# A helical minibinder against an MD-2-related lipid-recognition protein

The starting design is a 67-residue minibinder that rests its second and third helices on an MD-2-related lipid-recognition domain-containing protein from Sophophora. All structures and outcomes here are computed predictions, plausible but untested by experiment.

Target sequence: MCKFIKLINIILLLYLVKEISTAVEFTNVKCNSWNKTFADFEYCHLKSINRSFKYLSLKVNLYKVPITKVKVNFSLLKRYNGYKPFLYNITVDACKVLRQPKSNLIFGFFYGLFKKHSNMNHTCPYDHDIIVEKLPTSFLNQQITGELKFPHGEYLFHSDWYAYGVNRATVDFYYSLS

Starting design: ELEAFKKHMKRLDELAEKYKDKPAAQAAIKNIQDNGRKIMKKYGDKAEQIFEQPYENLPFIVKLIEQ

Predicted structure:
Amino acid sequence: MCKFIKLINIILLLYLVKEISTAVEFTNVKCNSWNKTFADFEYCHLKSINRSFKYLSLKVNLYKVPITKVKVNFSLLKRYNGYKPFLYNITVDACKVLRQPKSNLIFGFFYGLFKKHSNMNHTCPYDHDIIVEKLPTSFLNQQITGELKFPHGEYLFHSDWYAYGVNRATVDFYYSLS
Amino acid sequence: ELEAFKKHMKRLDELAEKYKDKPAAQAAIKNIQDNGRKIMKKYGDKAEQIFEQPYENLPFIVKLIEQ
Repeated sequence: MCKFIKLINIILLLYLVKEISTAVEFTNVKCNSWNKTFADFEYCHLKSINRSFKYLSLKVNLYKVPITKVKVNFSLLKRYNGYKPFLYNITVDACKVLRQPKSNLIFGFFYGLFKKHSNMNHTCPYDHDIIVEKLPTSFLNQQITGELKFPHGEYLFHSDWYAYGVNRATVDFYYSLS
Repeated sequence: ELEAFKKHMKRLDELAEKYKDKPAAQAAIKNIQDNGRKIMKKYGDKAEQIFEQPYENLPFIVKLIEQ
């Protein structure tokens, strides 16, 4: 009798551990400037301190300040045979959504992931370089795993940045959900 | 239309009715619906893989933003 109860409890514990073990791992970051006289990346990297700790850092030097007109396209892709569109694809006026982040729920969620580790914490104009510094992937995992019920797999968060109607930069975040 | 896509769109319609008084939720739901239609138009039968897996992130996103 007690052996069956212990076995059932072990099975339930293993099931619960499986459900809790879902995690986000950031696997790569890629940054491209399409006009280096307007802006350029001083650095853009995901550094491993050890197996458990990775940090995301990037810096954008802005050469044509003040910047007052910015649009951003955010798109999510999932890997099948190649990366293909998944769920949402939004274009926003970045100055408007930075002023009122709740006006766009998809932007507001992802902005909340990096806001505290960045100097992108105000609306336009921008007259300083943009920095995201040492954003811990454990913080992102904690925020994403508890909040989102996405299918397991490999994802690409793609962002295209437009200033004054011209595509100036692309920032790509690669992550897996397991 | 694919069964997985129909289920995806039906779930989004239910969320849109539930949050009909929340303009930001309506905009997000509409974006996901519009993008789903574009995916179906572009990929046809290959889109089944994209919609087969369940996800329920919209009610949570709405709650998070409302706070």

Binder helix 2 follows a stretch of strand and loop on the target. Its N31 and N35 hydrogen-bond to the backbone of target N89 and L87, respectively, while its I32, I39 and Y43 cover target L87, P85 and K84. Binder A24 and A28 meet a target helix around L105. From helix 3, Q49 and I50 lie against target Y80, and Q53, N57 and L64 meet target P151, F150 and F109, respectively.

Each round makes one replacement in the reference, the best binder so far, which is initially the starting design.

## Round 1: I to L at position 32

Replacing I with L at position 32 gives a design predicted to bind more weakly. The isoleucine, in helix 2, rests on target L87, whereas the variant cannot be placed reliably. The residues are equal in size and similarly hydrophobic, so side-chain shape probably matters here.

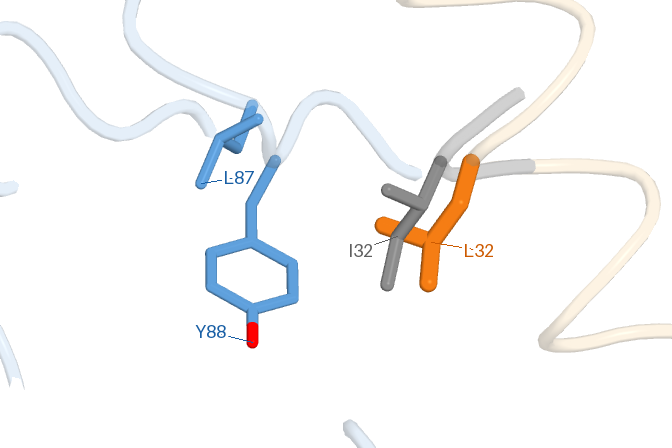
I to L at binder position 32, with the old side chain in gray, the new one in orange and target L87 and Y88 in blue. Only one of the repeated predictions is pictured each time, with dashes for its possible hydrogen bonds; the discussion ignores those that don't recur across predictions.

## Round 2: F to K at position 60

With F to K at position 60, the binder is predicted to bind far more weakly. F60, in helix 3, only grazes target E147, and the variant has no dependable placement. Target L148 and F150 lie nearby, so a charged group may be unwelcome in these partly nonpolar surroundings.

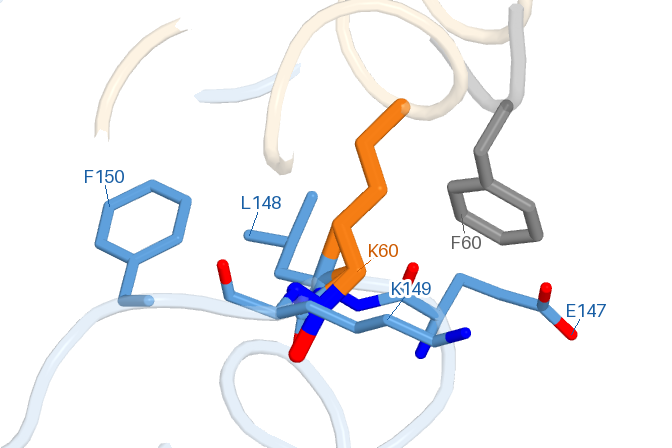
F to K at binder position 60, with target E147, L148, K149 and F150.

## Round 3: I to R at position 65

Much weaker binding is predicted for I to R at position 65. Near the end of helix 3, the isoleucine brushes target L105; with arginine, the arrangement of the complex becomes uncertain. A long, charged side chain plausibly makes a poor neighbor for that leucine.

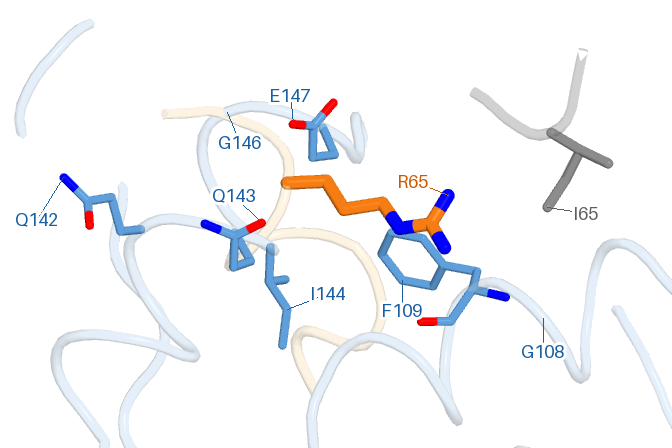
I to R at binder position 65, overlaid on the reference pose, with target F109, Q143 and E147.

## Round 4: I to L at position 50

The variant carrying I to L at position 50 is predicted to bind more weakly. I50 presses from helix 3 against Y80 in a target loop, and no trustworthy contacts emerge for leucine. Moving the side chain's branch point may spoil the fit against the aromatic ring.

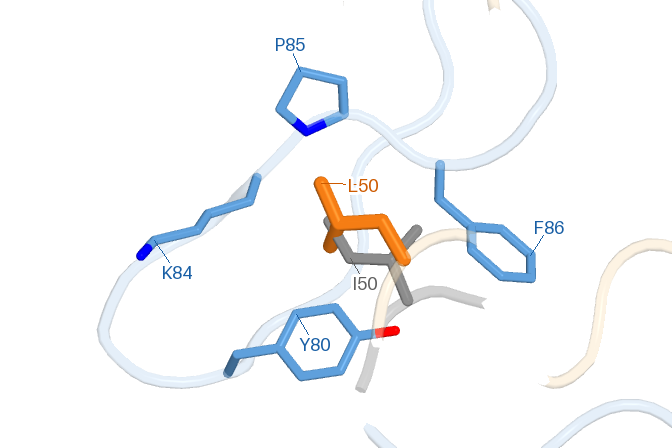
I to L at binder position 50, beside target Y80, K84, P85 and F86.

## Round 5: P to R at position 54

After P to R at position 54, the design is predicted to bind far more weakly. The proline, within helix 3, makes only glancing contact with target P151, and the variant finds no clear seat. Arginine may be too long, or its charge too costly to bury, beside target F86 and L87.

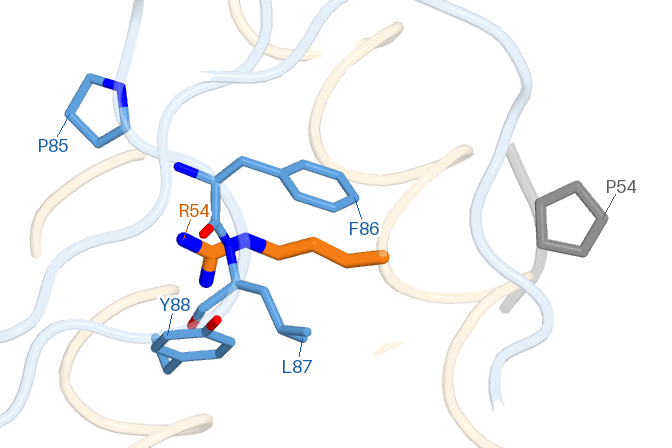
P to R at binder position 54, overlaid on the reference pose, with target P85, F86, L87 and Y88.

## Round 6: Q to I at position 67

Predicted binding weakens sharply with Q to I at position 67. This terminal loop residue has no persistent partner on the target, and the variant's placement is unresolved. The contacts do not explain the loss.

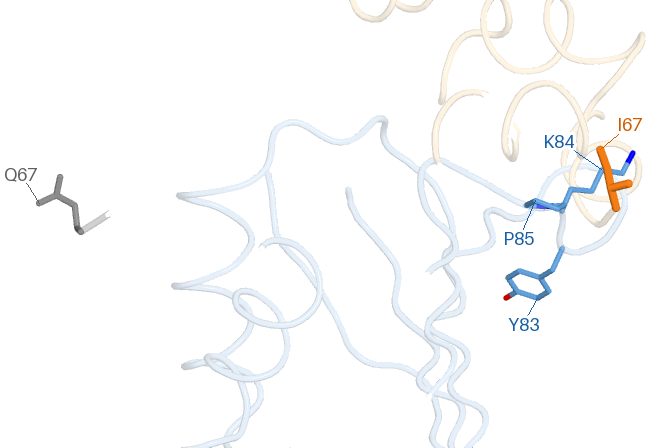
Q to I at binder position 67, overlaid on the reference pose, with target Y83, K84 and P85.

## Round 7: A to I at position 24

A to I at position 24 yields a binder predicted to bind much more weakly. The alanine, early in helix 2, sits against target L105, while the variant lacks a reliable pose. Isoleucine branches right beside the backbone, which may crowd this contact or strain the helix.

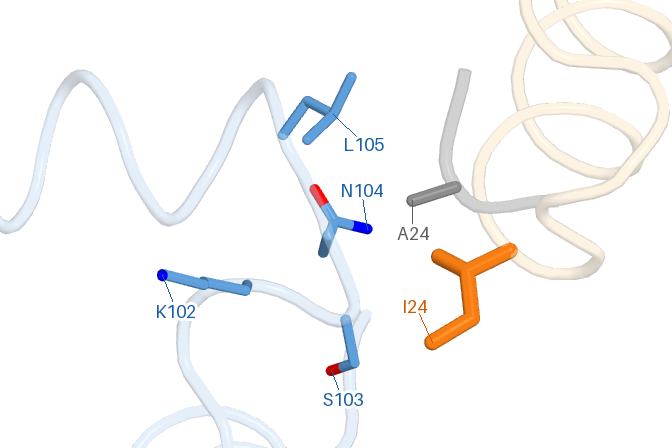
A to I at binder position 24, overlaid on the reference pose, with target K102, S103, N104 and L105.

## Round 8: I to K at position 65

The design with I to K at position 65 is predicted to bind far more weakly. The light contact with target L105 again gives way to an uncertain complex. Since lysine and arginine fare alike, this position probably prefers a nonpolar side chain to a positive charge.

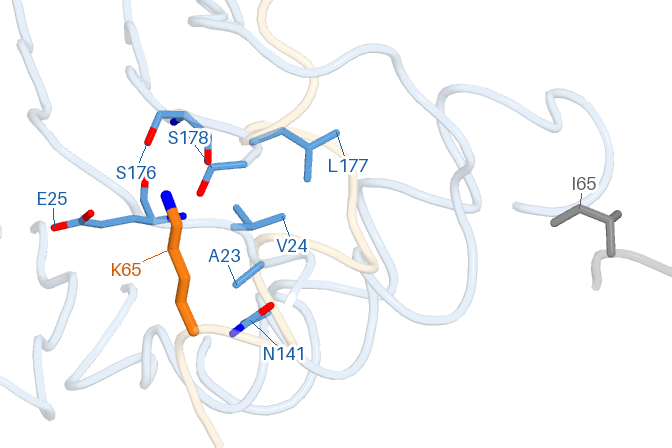
I to K at binder position 65, overlaid on the reference pose, with target residues including V24, E25, N141 and L177.

## Round 9: V to M at position 62

Weaker binding is predicted for V to M at position 62. The valine, in helix 3, makes no lasting contact with the target, and the variant cannot be positioned with confidence. The binder's own packing could be affected, but the contacts offer no explanation.

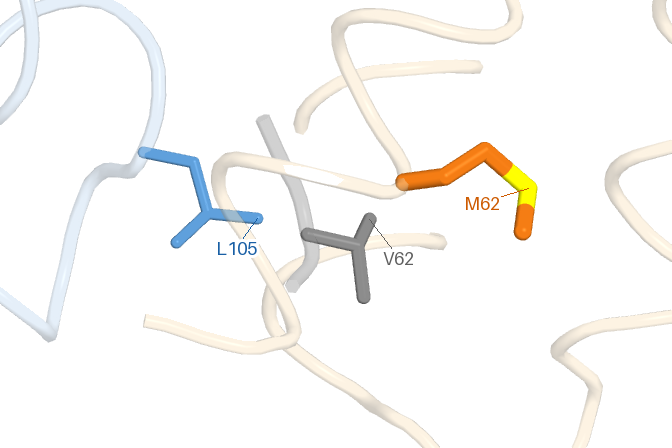
V to M at binder position 62, with target L105.

## Round 10: F to L at position 60

With F to L at position 60, the binder is predicted to bind more weakly. The phenylalanine skims target E147, and leucine's contacts remain undetermined. The loss is milder than with lysine, suggesting that hydrophobicity supplies part of what the ring offers. The starting design is still the reference.

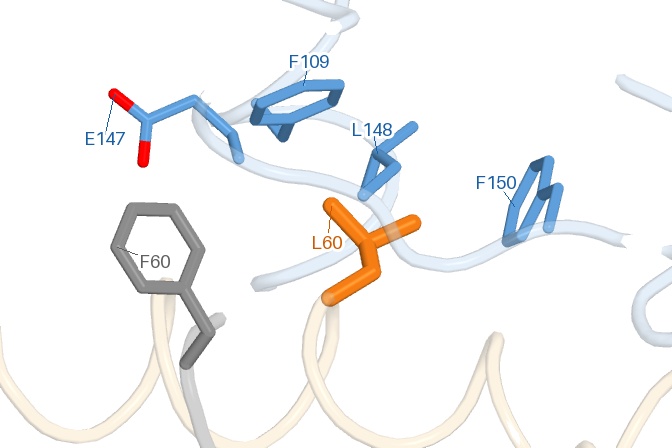
F to L at binder position 60, overlaid on the reference pose, with target F109, E147, L148 and F150.

## Round 11: I to Y at position 39

I to Y at position 39 leaves predicted binding essentially unchanged. Either side chain reaches from helix 2 to target P85, but the surroundings adjust. Binder N35 shifts its hydrogen bond from the backbone of target L87 to that of N89, the backbone of binder Q49 bonds to target Y80, and binder I50 reaches target P85.

Meanwhile, binder N31 loses its packing against target I90, and binder Y43 leaves target K84. The gains and losses appear to cancel, and the replacement is not kept.

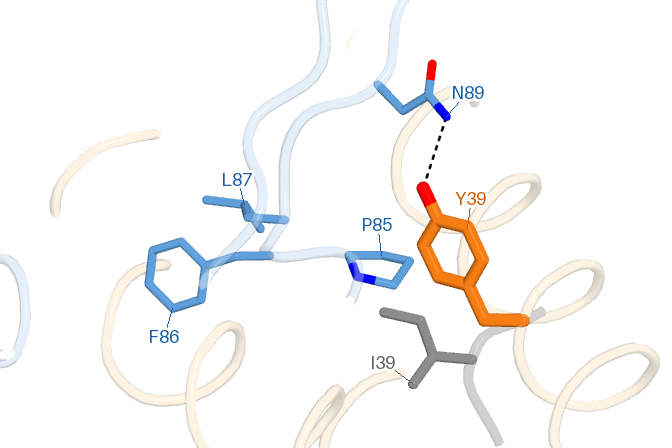
I to Y at binder position 39, with target P85, F86, L87 and N89.

## Round 12: N to A at position 57

The variant with N to A at position 57 is predicted to bind far more tightly. The asparagine, in helix 3, lies against target F150. Alanine keeps that contact and also meets target L87, while binder I32 gains contact with target Y88.

A polar amide is costly to bury among nonpolar loop residues. A methyl group avoids that cost, favors a helix and may let the surfaces approach more closely. This design becomes the reference.

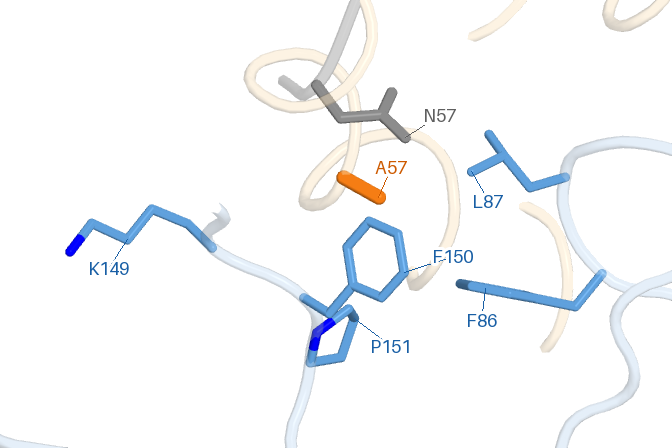
N to A at binder position 57, with the earlier binder overlaid on the new pose beside target F86, L87, F150 and P151.

## Round 13: A to L at position 28

Tighter binding is predicted for A to L at position 28. In the current reference, this helix 2 alanine touches target I106, whereas leucine spans both L105 and I106. Fuller coverage of that hydrophobic patch on the target helix is a likely source of the gain.

Elsewhere, binder A57 gains target F86 and binder I61 gains target L87, while binder I32 loses target Y88 and binder F60 loses target L87 and L148. The new reference carries L28 along with A57.

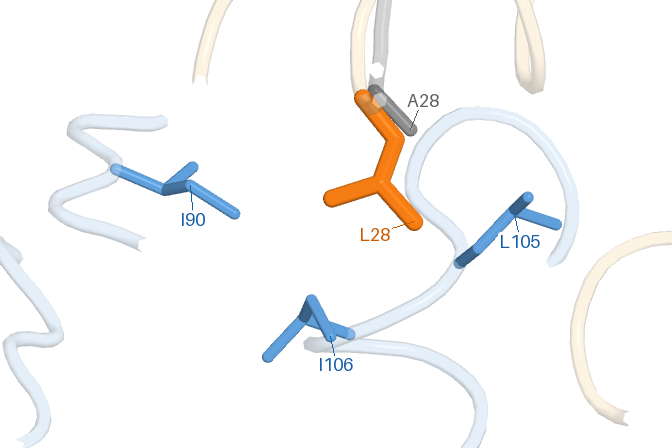
A to L at binder position 28, with target I90, L105 and I106.

## Round 14: N to P at position 35

After N to P at position 35, the design is predicted to bind far more weakly. The asparagine hydrogen-bonds to the backbone of target L87, and the variant has no well-defined pose. Proline cannot donate a hydrogen bond and may also bend helix 2 near its middle, so either effect could be responsible. The reference keeps N35.

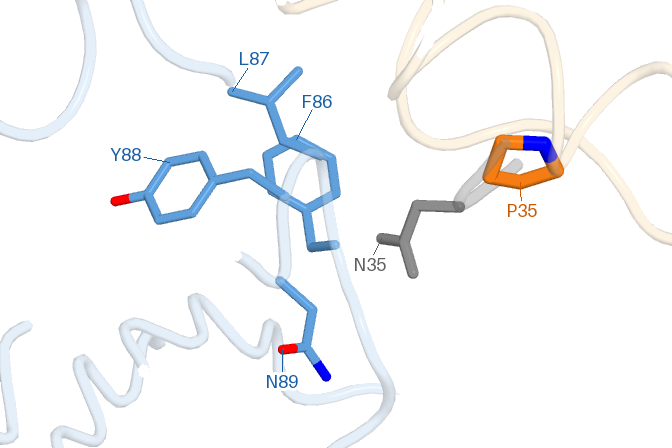
N to P at binder position 35, with target F86, L87, Y88 and N89.

## Round 15: P to Q at position 54

P to Q at position 54 gives a binder predicted to bind much more tightly. In the current reference, the proline rests on target F86. Glutamine retains that contact, lies against target L87 and hydrogen-bonds to its backbone, although binder I61 loses touch with that leucine.

Glutamine seems to suit this loop because its methylene groups can cover nonpolar surface while its neutral amide reaches the main chain. Removing proline may also steady helix 3, though the earlier arginine result suggests that removal alone is insufficient. Q54 joins the reference.

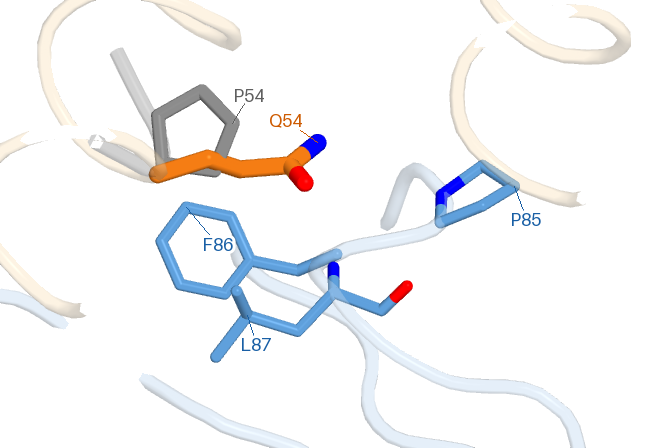
P to Q at binder position 54, with target P85, F86 and L87.

## Round 16: A to Q at position 24

With A to Q at position 24, the design is predicted to bind about as tightly as the reference. Glutamine preserves alanine's contact with target L105 and extends to target S103, without evident benefit. Its tolerance suggests that isoleucine's difficulty here comes from shape more than size. The reference keeps A24.

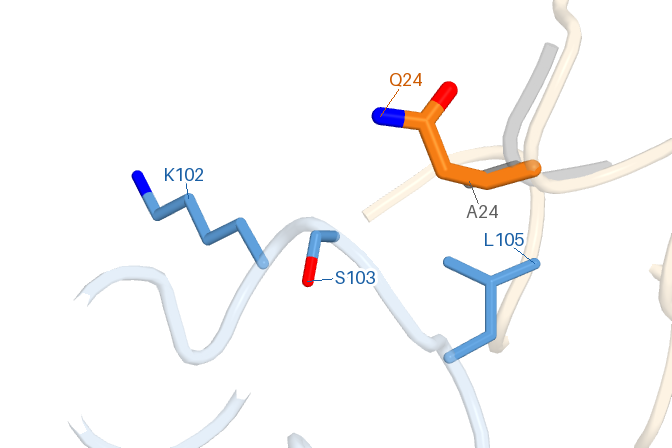
A to Q at binder position 24, with target K102, S103 and L105.

## The resulting design

The best design of the series is that of round 15, combining A to L at position 28, P to Q at position 54 and N to A at position 57. Its interface is modelled with confidence, and it is predicted to bind far more tightly than the starting design.

Final sequence: ELEAFKKHMKRLDELAEKYKDKPAAQALIKNIQDNGRKIMKKYGDKAEQIFEQQYEALPFIVKLIEQ

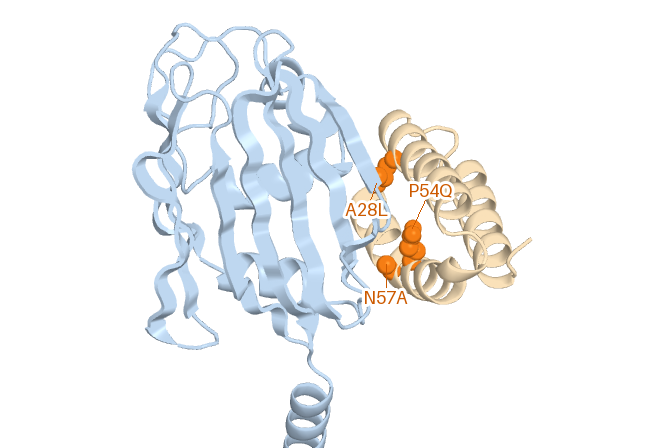
The whole final complex, with the target in pale blue, the binder in pale orange and the replaced binder side chains L28, Q54 and A57 as orange spheres.

## What the target asks of a binder

The predictions favor nonpolar packing around target F86, L87 and F150, combined with neutral amides that bond to the target backbone. Binder N31, N35 and Q54 supply those amides, and position 57 does better with a small nonpolar residue than with asparagine.

Along helix 2, they favor leucine at 28 against target L105 and I106, and isoleucine at 32 against target L87. Position 39 accepts isoleucine or tyrosine, and position 24 alanine or glutamine. Along helix 3, they favor isoleucine at 50 against target Y80, an aromatic ring at 60 against target F109 and F150, and a nonpolar residue at 65 against target L105. In the final model, binder Q53 also hydrogen-bonds to target K78 and Y80, although no replacement tests its importance.

The predictions argue against positive charge at binder positions 54, 60 and 65, proline at 35, isoleucine at 24, and leucine at 32, 50 or 60. They also disfavor methionine at 62 and isoleucine at 67, so even a position without steady target contact may not be free to change.